# A minibinder against Salmonella TolA

## The starting design and its pose

The starting design is a 69-residue helical minibinder against the cell envelope integrity protein TolA of Salmonella enterica.

Target sequence: MMMAGLKIFRLMPFFLFLLAGSSSAAGDEANETDIINYTKVLKITIKNTGGSVFNAYKGKSCVLKMHIARDGSLLGFSTESGTPDLCNKLSDVMHNIKKLPAPPSDAIYDKFRDTHLSFTP

Starting binder sequence: SEEEDEKLMKKVLKKVIEENGLDLDEETEKKIYDKSLSLYRLMKKEYGLNLNEEDAKDVVIEEAEIVLN

Predicted structure:
Amino acid sequence: MMMAGLKIFRLMPFFLFLLAGSSSAAGDEANETDIINYTKVLKITIKNTGGSVFNAYKGKSCVLKMHIARDGSLLGFSTESGTPDLCNKLSDVMHNIKKLPAPPSDAIYDKFRDTHLSFTP
Amino acid sequence: SEEEDEKLMKKVLKKVIEENGLDLDEETEKKIYDKSLSLYRLMKKEYGLNLNEEDAKDVVIEEAEIVLN
Repeated sequence: MMMAGLKIFRLMPFFLFLLAGSSSAAGDEANETDIINYTKVLKITIKNTGGSVFNAYKGKSCVLKMHIARDGSLLGFSTESGTPDLCNKLSDVMHNIKKLPAPPSDAIYDKFRDTHLSFTP
Repeated sequence: SEEEDEKLMKKVLKKVIEENGLDLDEETEKKIYDKSLSLYRLMKKEYGLNLNEEDAKDVVIEEAEIVLN
């Protein structure tokens, strides 16, 4: 009985490894650590630029909306809500900023190109 | 170098503690130090930033505020 008819098709080994915690966080998505770190970097840069200007506003907050280019250029900003005096000072400081640290990846850029930052000095 | 980063971070942390009148236990101070050093190195290495001593103080202040809140 000649039933050994293994017709030869290329059998590609099926290497399907599903990693827990890699659920659709494919390489194009920003990870949480990078989001947290870039947020800190932005906050530190703004605080440093303002220096002592913010000292009177500890415990206050202002929501800052920003438009950032891929190279870190500040394309626009506005203060949306918060303590009025702090928001005015923050706006003055932001006018002195031409460029922020560039997003470290395209994924971070996509996340932060139009972003809201709760600024707390 | 890694050793220079550590020396600067220790110096700056001491300054921040003194300038703000902080009274930290050893465990809290070490936590702030470790987080600050990690962020400082990330800013230099991954962001290519040229950080002066004032920038290093702002890094310490940011991490201290997070740890102490």

All structures and binding effects described here come from computation, not from measurement.

Binder helices 2 and 3 lie against a helical stretch of the target running from Asn37 to Asn48. From helix 2, Leu39 rests against target Lys40, Leu42 against target Asn37, and Met43 against target Val41 and Ile44. Binder Tyr47 sits among target Tyr38, Val41 and Pro104, and Leu49 in the following loop meets target Pro101. From helix 3, Asp55 hydrogen-bonds to target Asn48, Val59 contacts target Ile44, and Glu63 forms a salt bridge with target Lys40.

Each mutant is made from, and compared with, the best design so far, called the reference.

## The end of helix 2 and the helix 3 charges

The mutant Leu42→Arg + Tyr47→Gly is a large predicted regression from the reference. It cannot be placed reliably on the target, so its contacts are unknown. Glycine removes the ring that lies against target Tyr38, Val41 and Pro104 and tends to destabilize helices, while arginine puts a charge beside target Asn37. Either swap could be responsible.

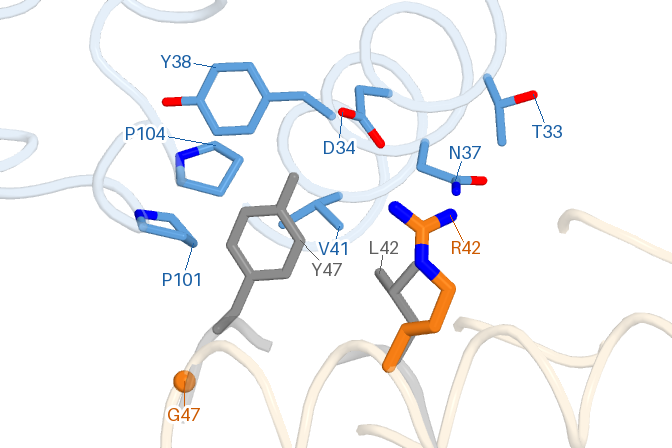
Leu42→Arg + Tyr47→Gly, laid onto the reference pose, with old side chains in gray, new ones in orange, and target residues including Asn37, Tyr38, Val41 and Pro104 in blue. The close-ups each come from a single predicted structure, whose polar contacts are dashed; only those that persist from model to model count as bonds in the text.

With Tyr47→Met + Glu63→Arg + Ile66→Asp, predicted affinity worsens greatly. Again no dependable pose emerges. Methionine lacks the flat aromatic face of tyrosine, and arginine replaces the salt-bridge partner of target Lys40 with a like charge. Both are plausible costs, but neither can be separated from the swap at binder position 66, where isoleucine only grazes that lysine.

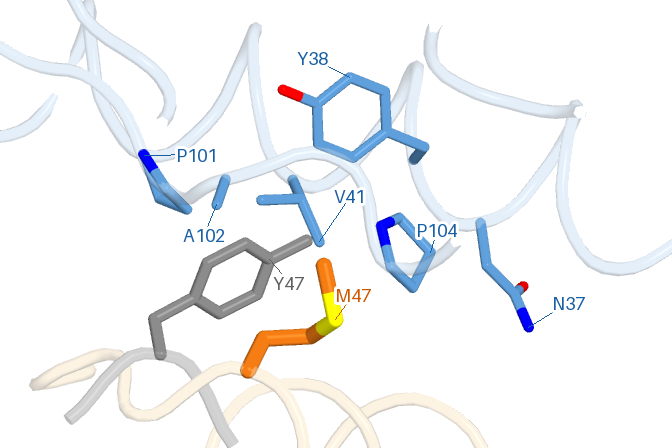
Tyr47→Met beside target Tyr38, Val41, Pro101 and Pro104.

## Helix 1 and the site at target Ile44 and Asn48

The modelled affinity conferred by Lys15→Glu roughly equals that of the reference, which is retained. Neither side chain at this helix 1 position keeps contact with the target, which probably explains why a charge reversal is tolerated. Elsewhere, binder Ile66 settles against target Lys40 without evident benefit.

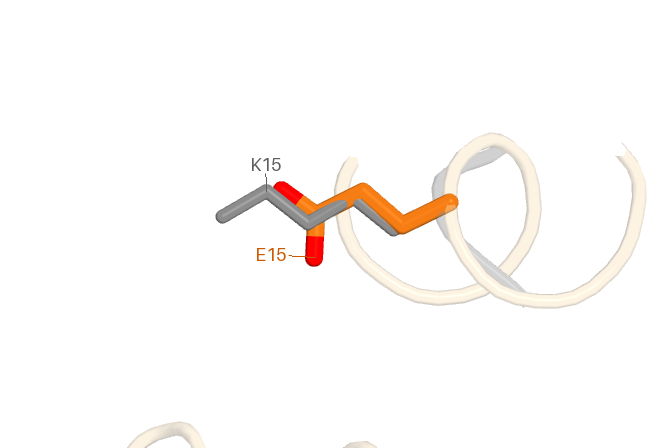
Lys15→Glu, with the earlier binder laid onto the new pose and no target residue near enough to draw.

For this binder, Lys10→Arg + Asp55→Met helps predicted binding greatly, and the mutant becomes the reference. Position 10 on helix 1 has no lasting target contact before or after. At binder position 55, the hydrogen bond to target Asn48 gives way to packing against both Ile44 and Asn48, and binder Ile66 also closes onto target Lys40. Covering a nonpolar isoleucine may be worth more than a hydrogen bond that competes with water. That makes Met55 the likelier contributor, although the swaps are not tested apart.

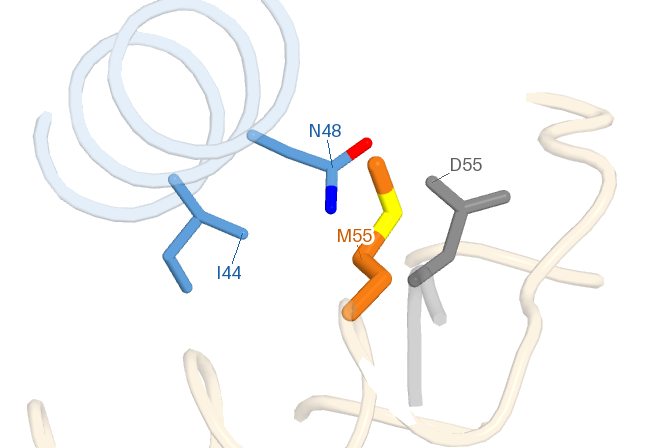
Asp55→Met beside target Ile44 and Asn48.

Relative to this reference, Met55→Leu lowers the computed affinity, so methionine stays. Leucine still touches target Asn48 but loses Ile44, and a new hydrogen bond from binder Asp58 to target Asn48 does not compensate. Hydrophobicity alone therefore seems insufficient: the longer, unbranched methionine reaches a surface that leucine misses.

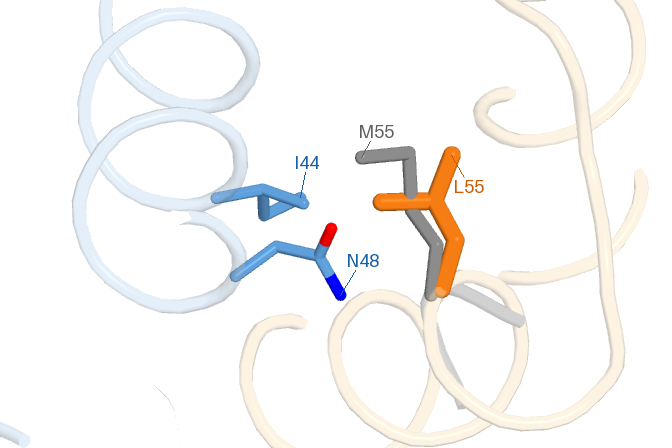
Met55→Leu beside target Ile44 and Asn48.

The pair Leu39→Glu + Met55→Thr is predicted to be a major step back. Binder Glu39 trades packing on target Lys40 for a salt bridge, and Thr55 contacts target Ile44 and Lys47 while hydrogen-bonding to Asn48. The pose shifts, however. In the binder loop, Leu49 gains target Val41 and Ile44, and Asn50 makes a backbone hydrogen bond with target Asn48. Meanwhile binder Leu42 leaves target Asn37, and binder Val59 and Glu62 leave target Ile44. The new contacts apparently do not replace the original seating of the helices.

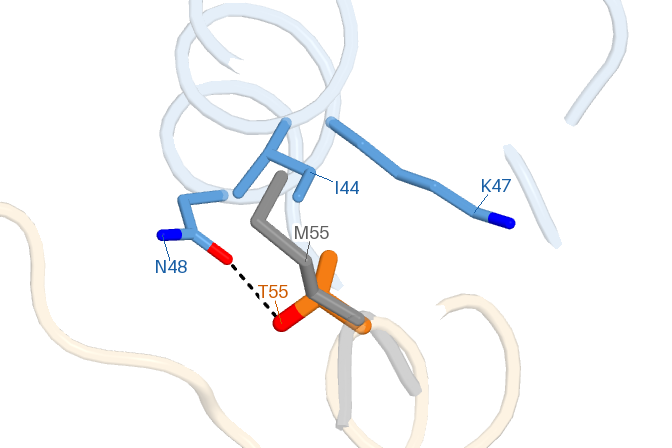
Met55→Thr near target Ile44, Lys47 and Asn48, with the earlier binder laid onto the new pose.

## Target Lys40 and the adjoining nonpolar surface

With Ile66→Asp alone, predicted affinity improves, and the swap is carried forward. Aspartate preserves the packing against target Lys40 and adds a salt bridge, joining binder Glu63 around that positive charge. This pairing probably accounts for the gain, even though binder Lys35 now lies close to the same lysine. The earlier triple mutant containing this swap conceals its benefit.

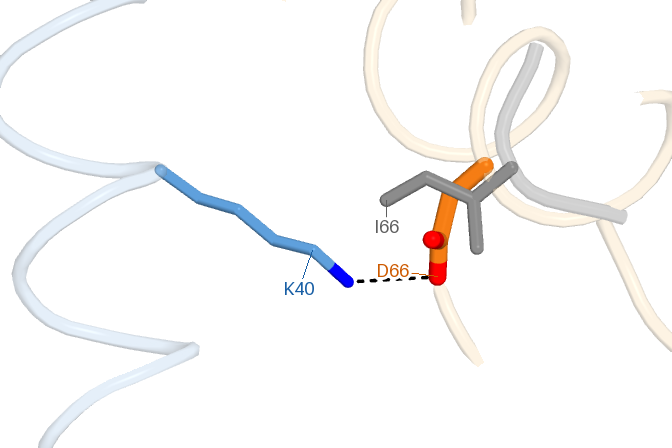
Ile66→Asp beside target Lys40.

The affinity expected from Tyr47→Leu + Val59→Met trails that of the reference by a wide margin. In the reference, binder Tyr47 spans target Tyr38, Val41, Pro101 and Pro104, whereas leucine reaches only Val41. Binder Met59 keeps the contact with target Ile44, while binder Glu62 leaves Ile44 and pairs with target Lys43. Aromatic rings pack well against prolines and other rings, so the lost tyrosine is the more obvious explanation, though the bulkier residue at 59 may contribute.

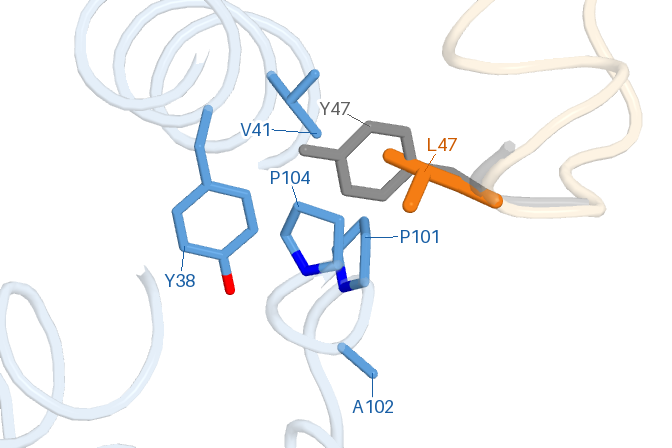
Tyr47→Leu beside target Tyr38, Val41, Pro101 and Pro104.

On helix 2, Lys35→Gln + Leu39→Glu severely hinders modelled binding. Gln35 removes a like charge near target Lys40 and makes no stable contact. Glu39 lies against that lysine without forming a salt bridge, and binder Glu62 gains one with target Lys47. The charges look favorable on paper, but a carboxylate in place of leucine may pay heavily for being shielded from water. Both mutants carrying Glu39 fare poorly, although neither isolates it.

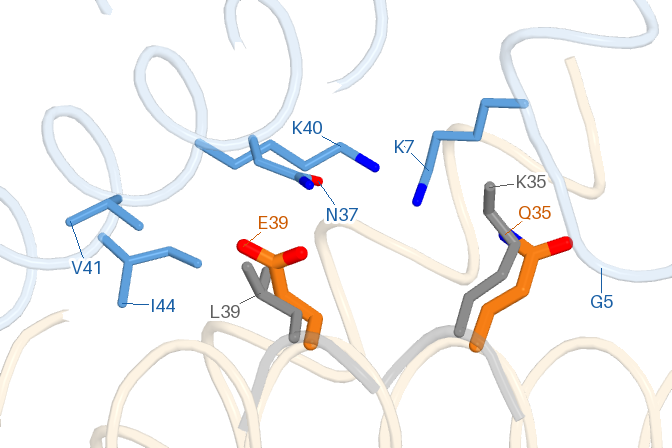
Lys35→Gln + Leu39→Glu near target Asn37, Lys40, Val41 and Ile44.

## Helix 3 and the margins of the interface

The single swap Asp58→Asn neither raises nor lowers predicted affinity appreciably, and the reference keeps aspartate. Both side chains rest against target Lys47. They are nearly the same shape, and the negative charge appears to add little here despite the neighboring lysine.

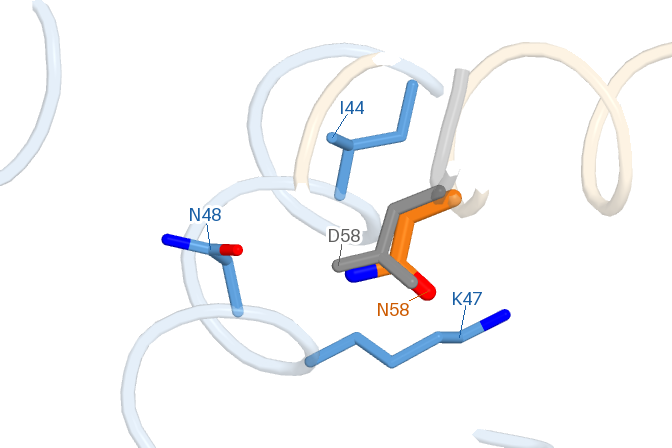
Asp58→Asn beside target Ile44, Lys47 and Asn48.

Met43→Ala + Glu63→Ile + Asp66→Arg marks a steep regression in computed binding. No trustworthy pose is obtained, so only the old contacts offer clues. Alanine removes most of the side chain covering target Val41 and Ile44. The other swaps take away the acids paired with target Lys40 and set a positive charge beside it. Nonpolar packing and charge pairing probably suffer together.

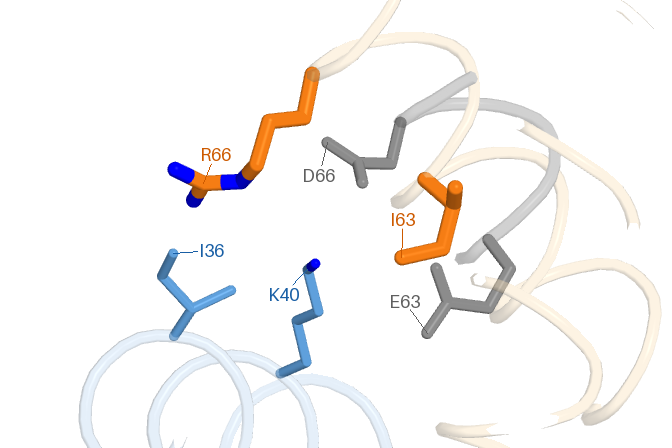
Glu63→Ile + Asp66→Arg near target Ile36 and Lys40.

With Lys35→Ser + Leu51→Phe, expected affinity worsens. Serine relieves the close approach of binder Lys35 to target Lys40, and loop position 51 has no persistent target contact with either side chain. The contacts do not explain the loss; an effect on the binder's own fold is one possibility.

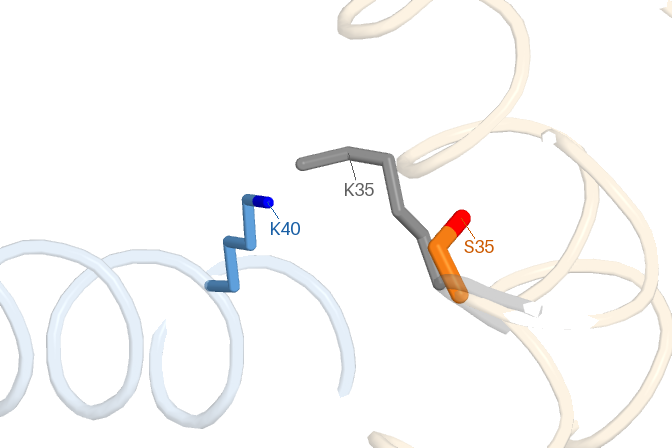
Lys35→Ser near target Lys40.

The predicted affinity conferred by Ser38→Asp + Leu51→Val + Asp58→Asn exceeds that of the reference, and all three swaps are carried forward. Binder positions 38 and 51 form no lasting target contact before or after. Asn58 only brushes target Ile44, Lys47 and Asn48, where aspartate rests on Lys47. These contacts offer no clear reason for the gain. Since Asp58→Asn alone is neutral, the benefit presumably involves one of the other swaps or the combination.

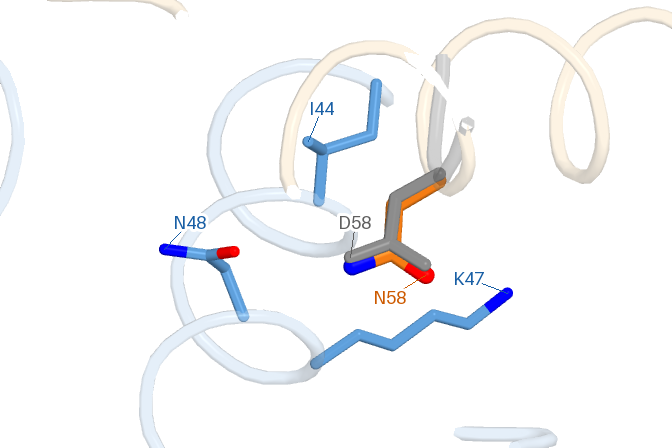
Asp58→Asn in the triple mutant, with target Ile44, Lys47 and Asn48.

## The target helix from Asn37 to Lys47

Against the updated reference, Leu39→Val + Ile61→Tyr + Glu63→Arg strongly hinders predicted binding. The mutant has no well-defined position on the target. Valine shortens a side chain that rests on target Lys40, arginine reverses a charge paired with it, and tyrosine adds bulk where binder Ile61 hardly reaches target Lys47. Repulsion from Arg63 would fit the earlier mutant carrying it, but both include other swaps.

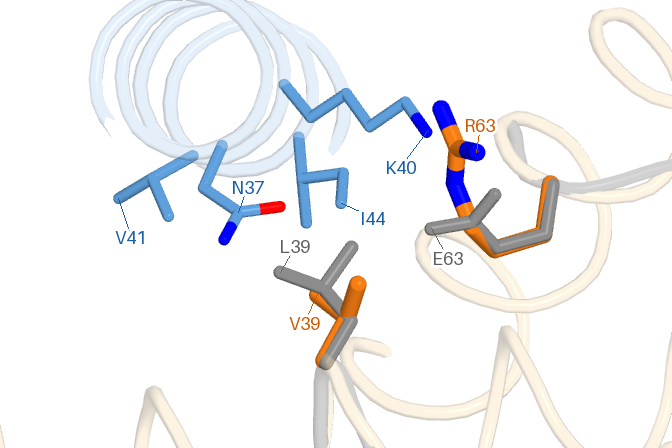
Leu39→Val + Glu63→Arg, laid onto the reference pose, with target Asn37, Lys40, Val41 and Ile44.

Leu39→Val + Glu54→Asp + Asp66→Glu lowers the modelled affinity relative to the reference. Binder Val39 only skims target Lys40 and Ile44, and position 54 remains at the fringe of target Asn48. Binder Glu66 keeps the salt bridge to target Lys40 but loses the packing against it. Binder Glu62 also stops packing on that lysine, and Met55 loses target Ile44 while gaining a backbone hydrogen bond with Asn48. These conservative swaps together seem to loosen the fit.

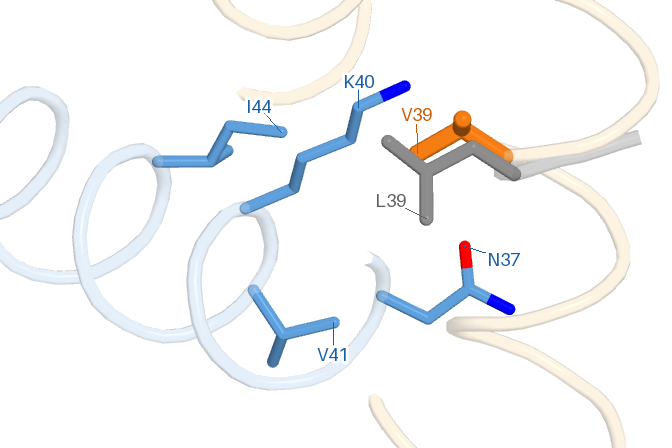
Leu39→Val beside target Asn37, Lys40, Val41 and Ile44.

Glu65→Arg + Asp66→Glu brings essentially no predicted change and is not adopted. Binder position 65 exchanges a salt bridge with target Lys47 for a like-charge approach, but the arginine also lies against target Thr120 and hydrogen-bonds to the backbone of Thr120 and Pro121. Binder Glu66 again retains only the salt bridge to target Lys40. Gains and losses may cancel.

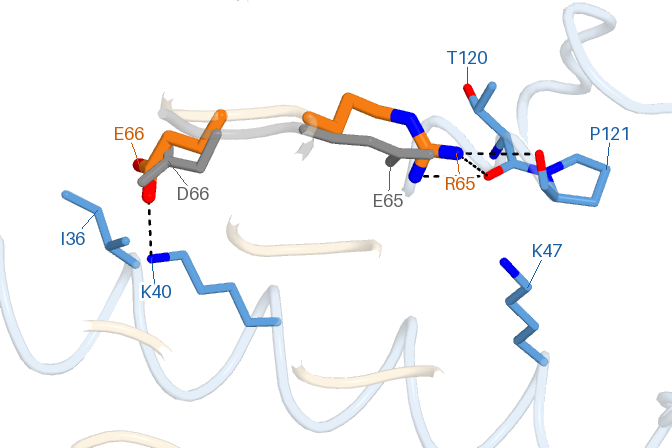
Glu65→Arg + Asp66→Glu near target Lys40, Lys47, Thr120 and Pro121.

With Leu42→Ala + Met43→Ile + Asp66→Pro, computed affinity worsens sharply. Binder Ala42 no longer holds target Asn37, and Ile43 scarcely reaches target Val41 and Ile44. Binder Pro66 gives up both packing and charge pairing with target Lys40, and may also disturb helix 3. Binder Lys35 is no longer close to that lysine, but any relief is apparently outweighed by the contacts lost at each swapped position.

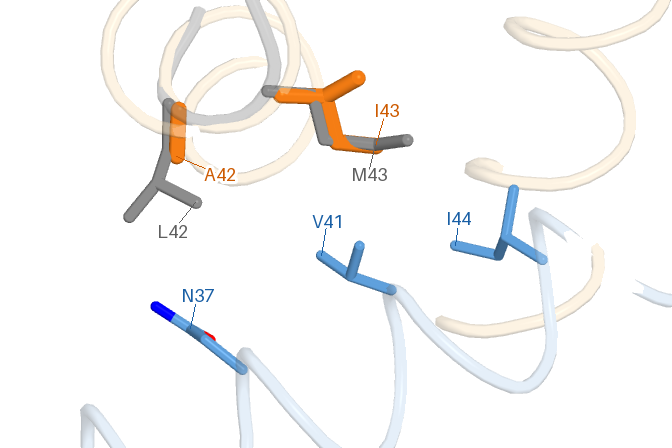
Leu42→Ala + Met43→Ile beside target Asn37, Val41 and Ile44.

## The final design and what the target wants

The best design carries Lys10→Arg + Ser38→Asp + Leu51→Val + Asp55→Met + Asp58→Asn + Ile66→Asp. Its predicted binding is far better than that of the starting design, and its interface is modelled with confidence.

Final binder sequence: SEEEDEKLMRKVLKKVIEENGLDLDEETEKKIYDKSLDLYRLMKKEYGLNVNEEMAKNVVIEEAEDVLN

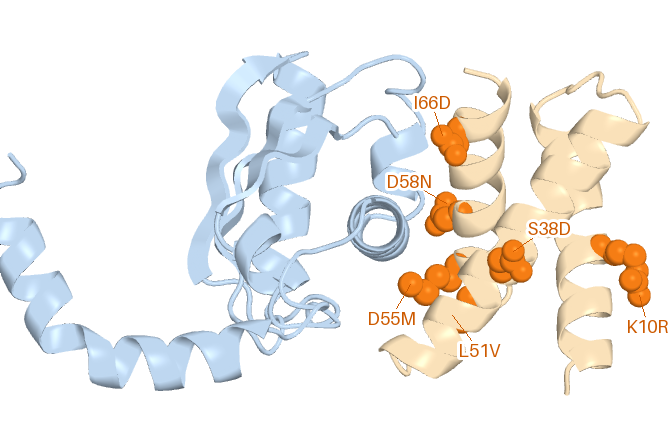
The final complex, with the target in pale blue, the binder in pale orange, and side chains that differ from the start as orange spheres.

The predictions favor a binder that covers the nonpolar surface around target Val41 and Ile44 with side chains of sufficient reach. Binder Met43, Met55 and Val59 do this, and at position 55 methionine is preferred to leucine in a direct comparison. An aromatic residue at binder position 47 extends the coverage to target Tyr38, Pro101 and Pro104, flanked by Leu42 on target Asn37 and Leu49 on target Pro101.

Target Lys40 appears to want both nonpolar packing, from binder Leu39, and acidic partners, from binder Glu63 and Asp66. Of these, only Asp66 is supported by a single swap. Binder Glu62 and Glu65 pair with target Lys47, although that edge seems more tolerant, accepting asparagine at binder position 58 and, alongside Glu66, arginine at 65.

The predictions disfavor designs that lose the ring at binder position 47, shorten the side chains at 39, 42 or 43, put an acid at 39, or replace the acids facing target Lys40 with basic or nonpolar residues. These cautions come mostly from combined swaps, so individual blame is uncertain. Overall, the favored designs add charge pairing while keeping the nonpolar packing intact.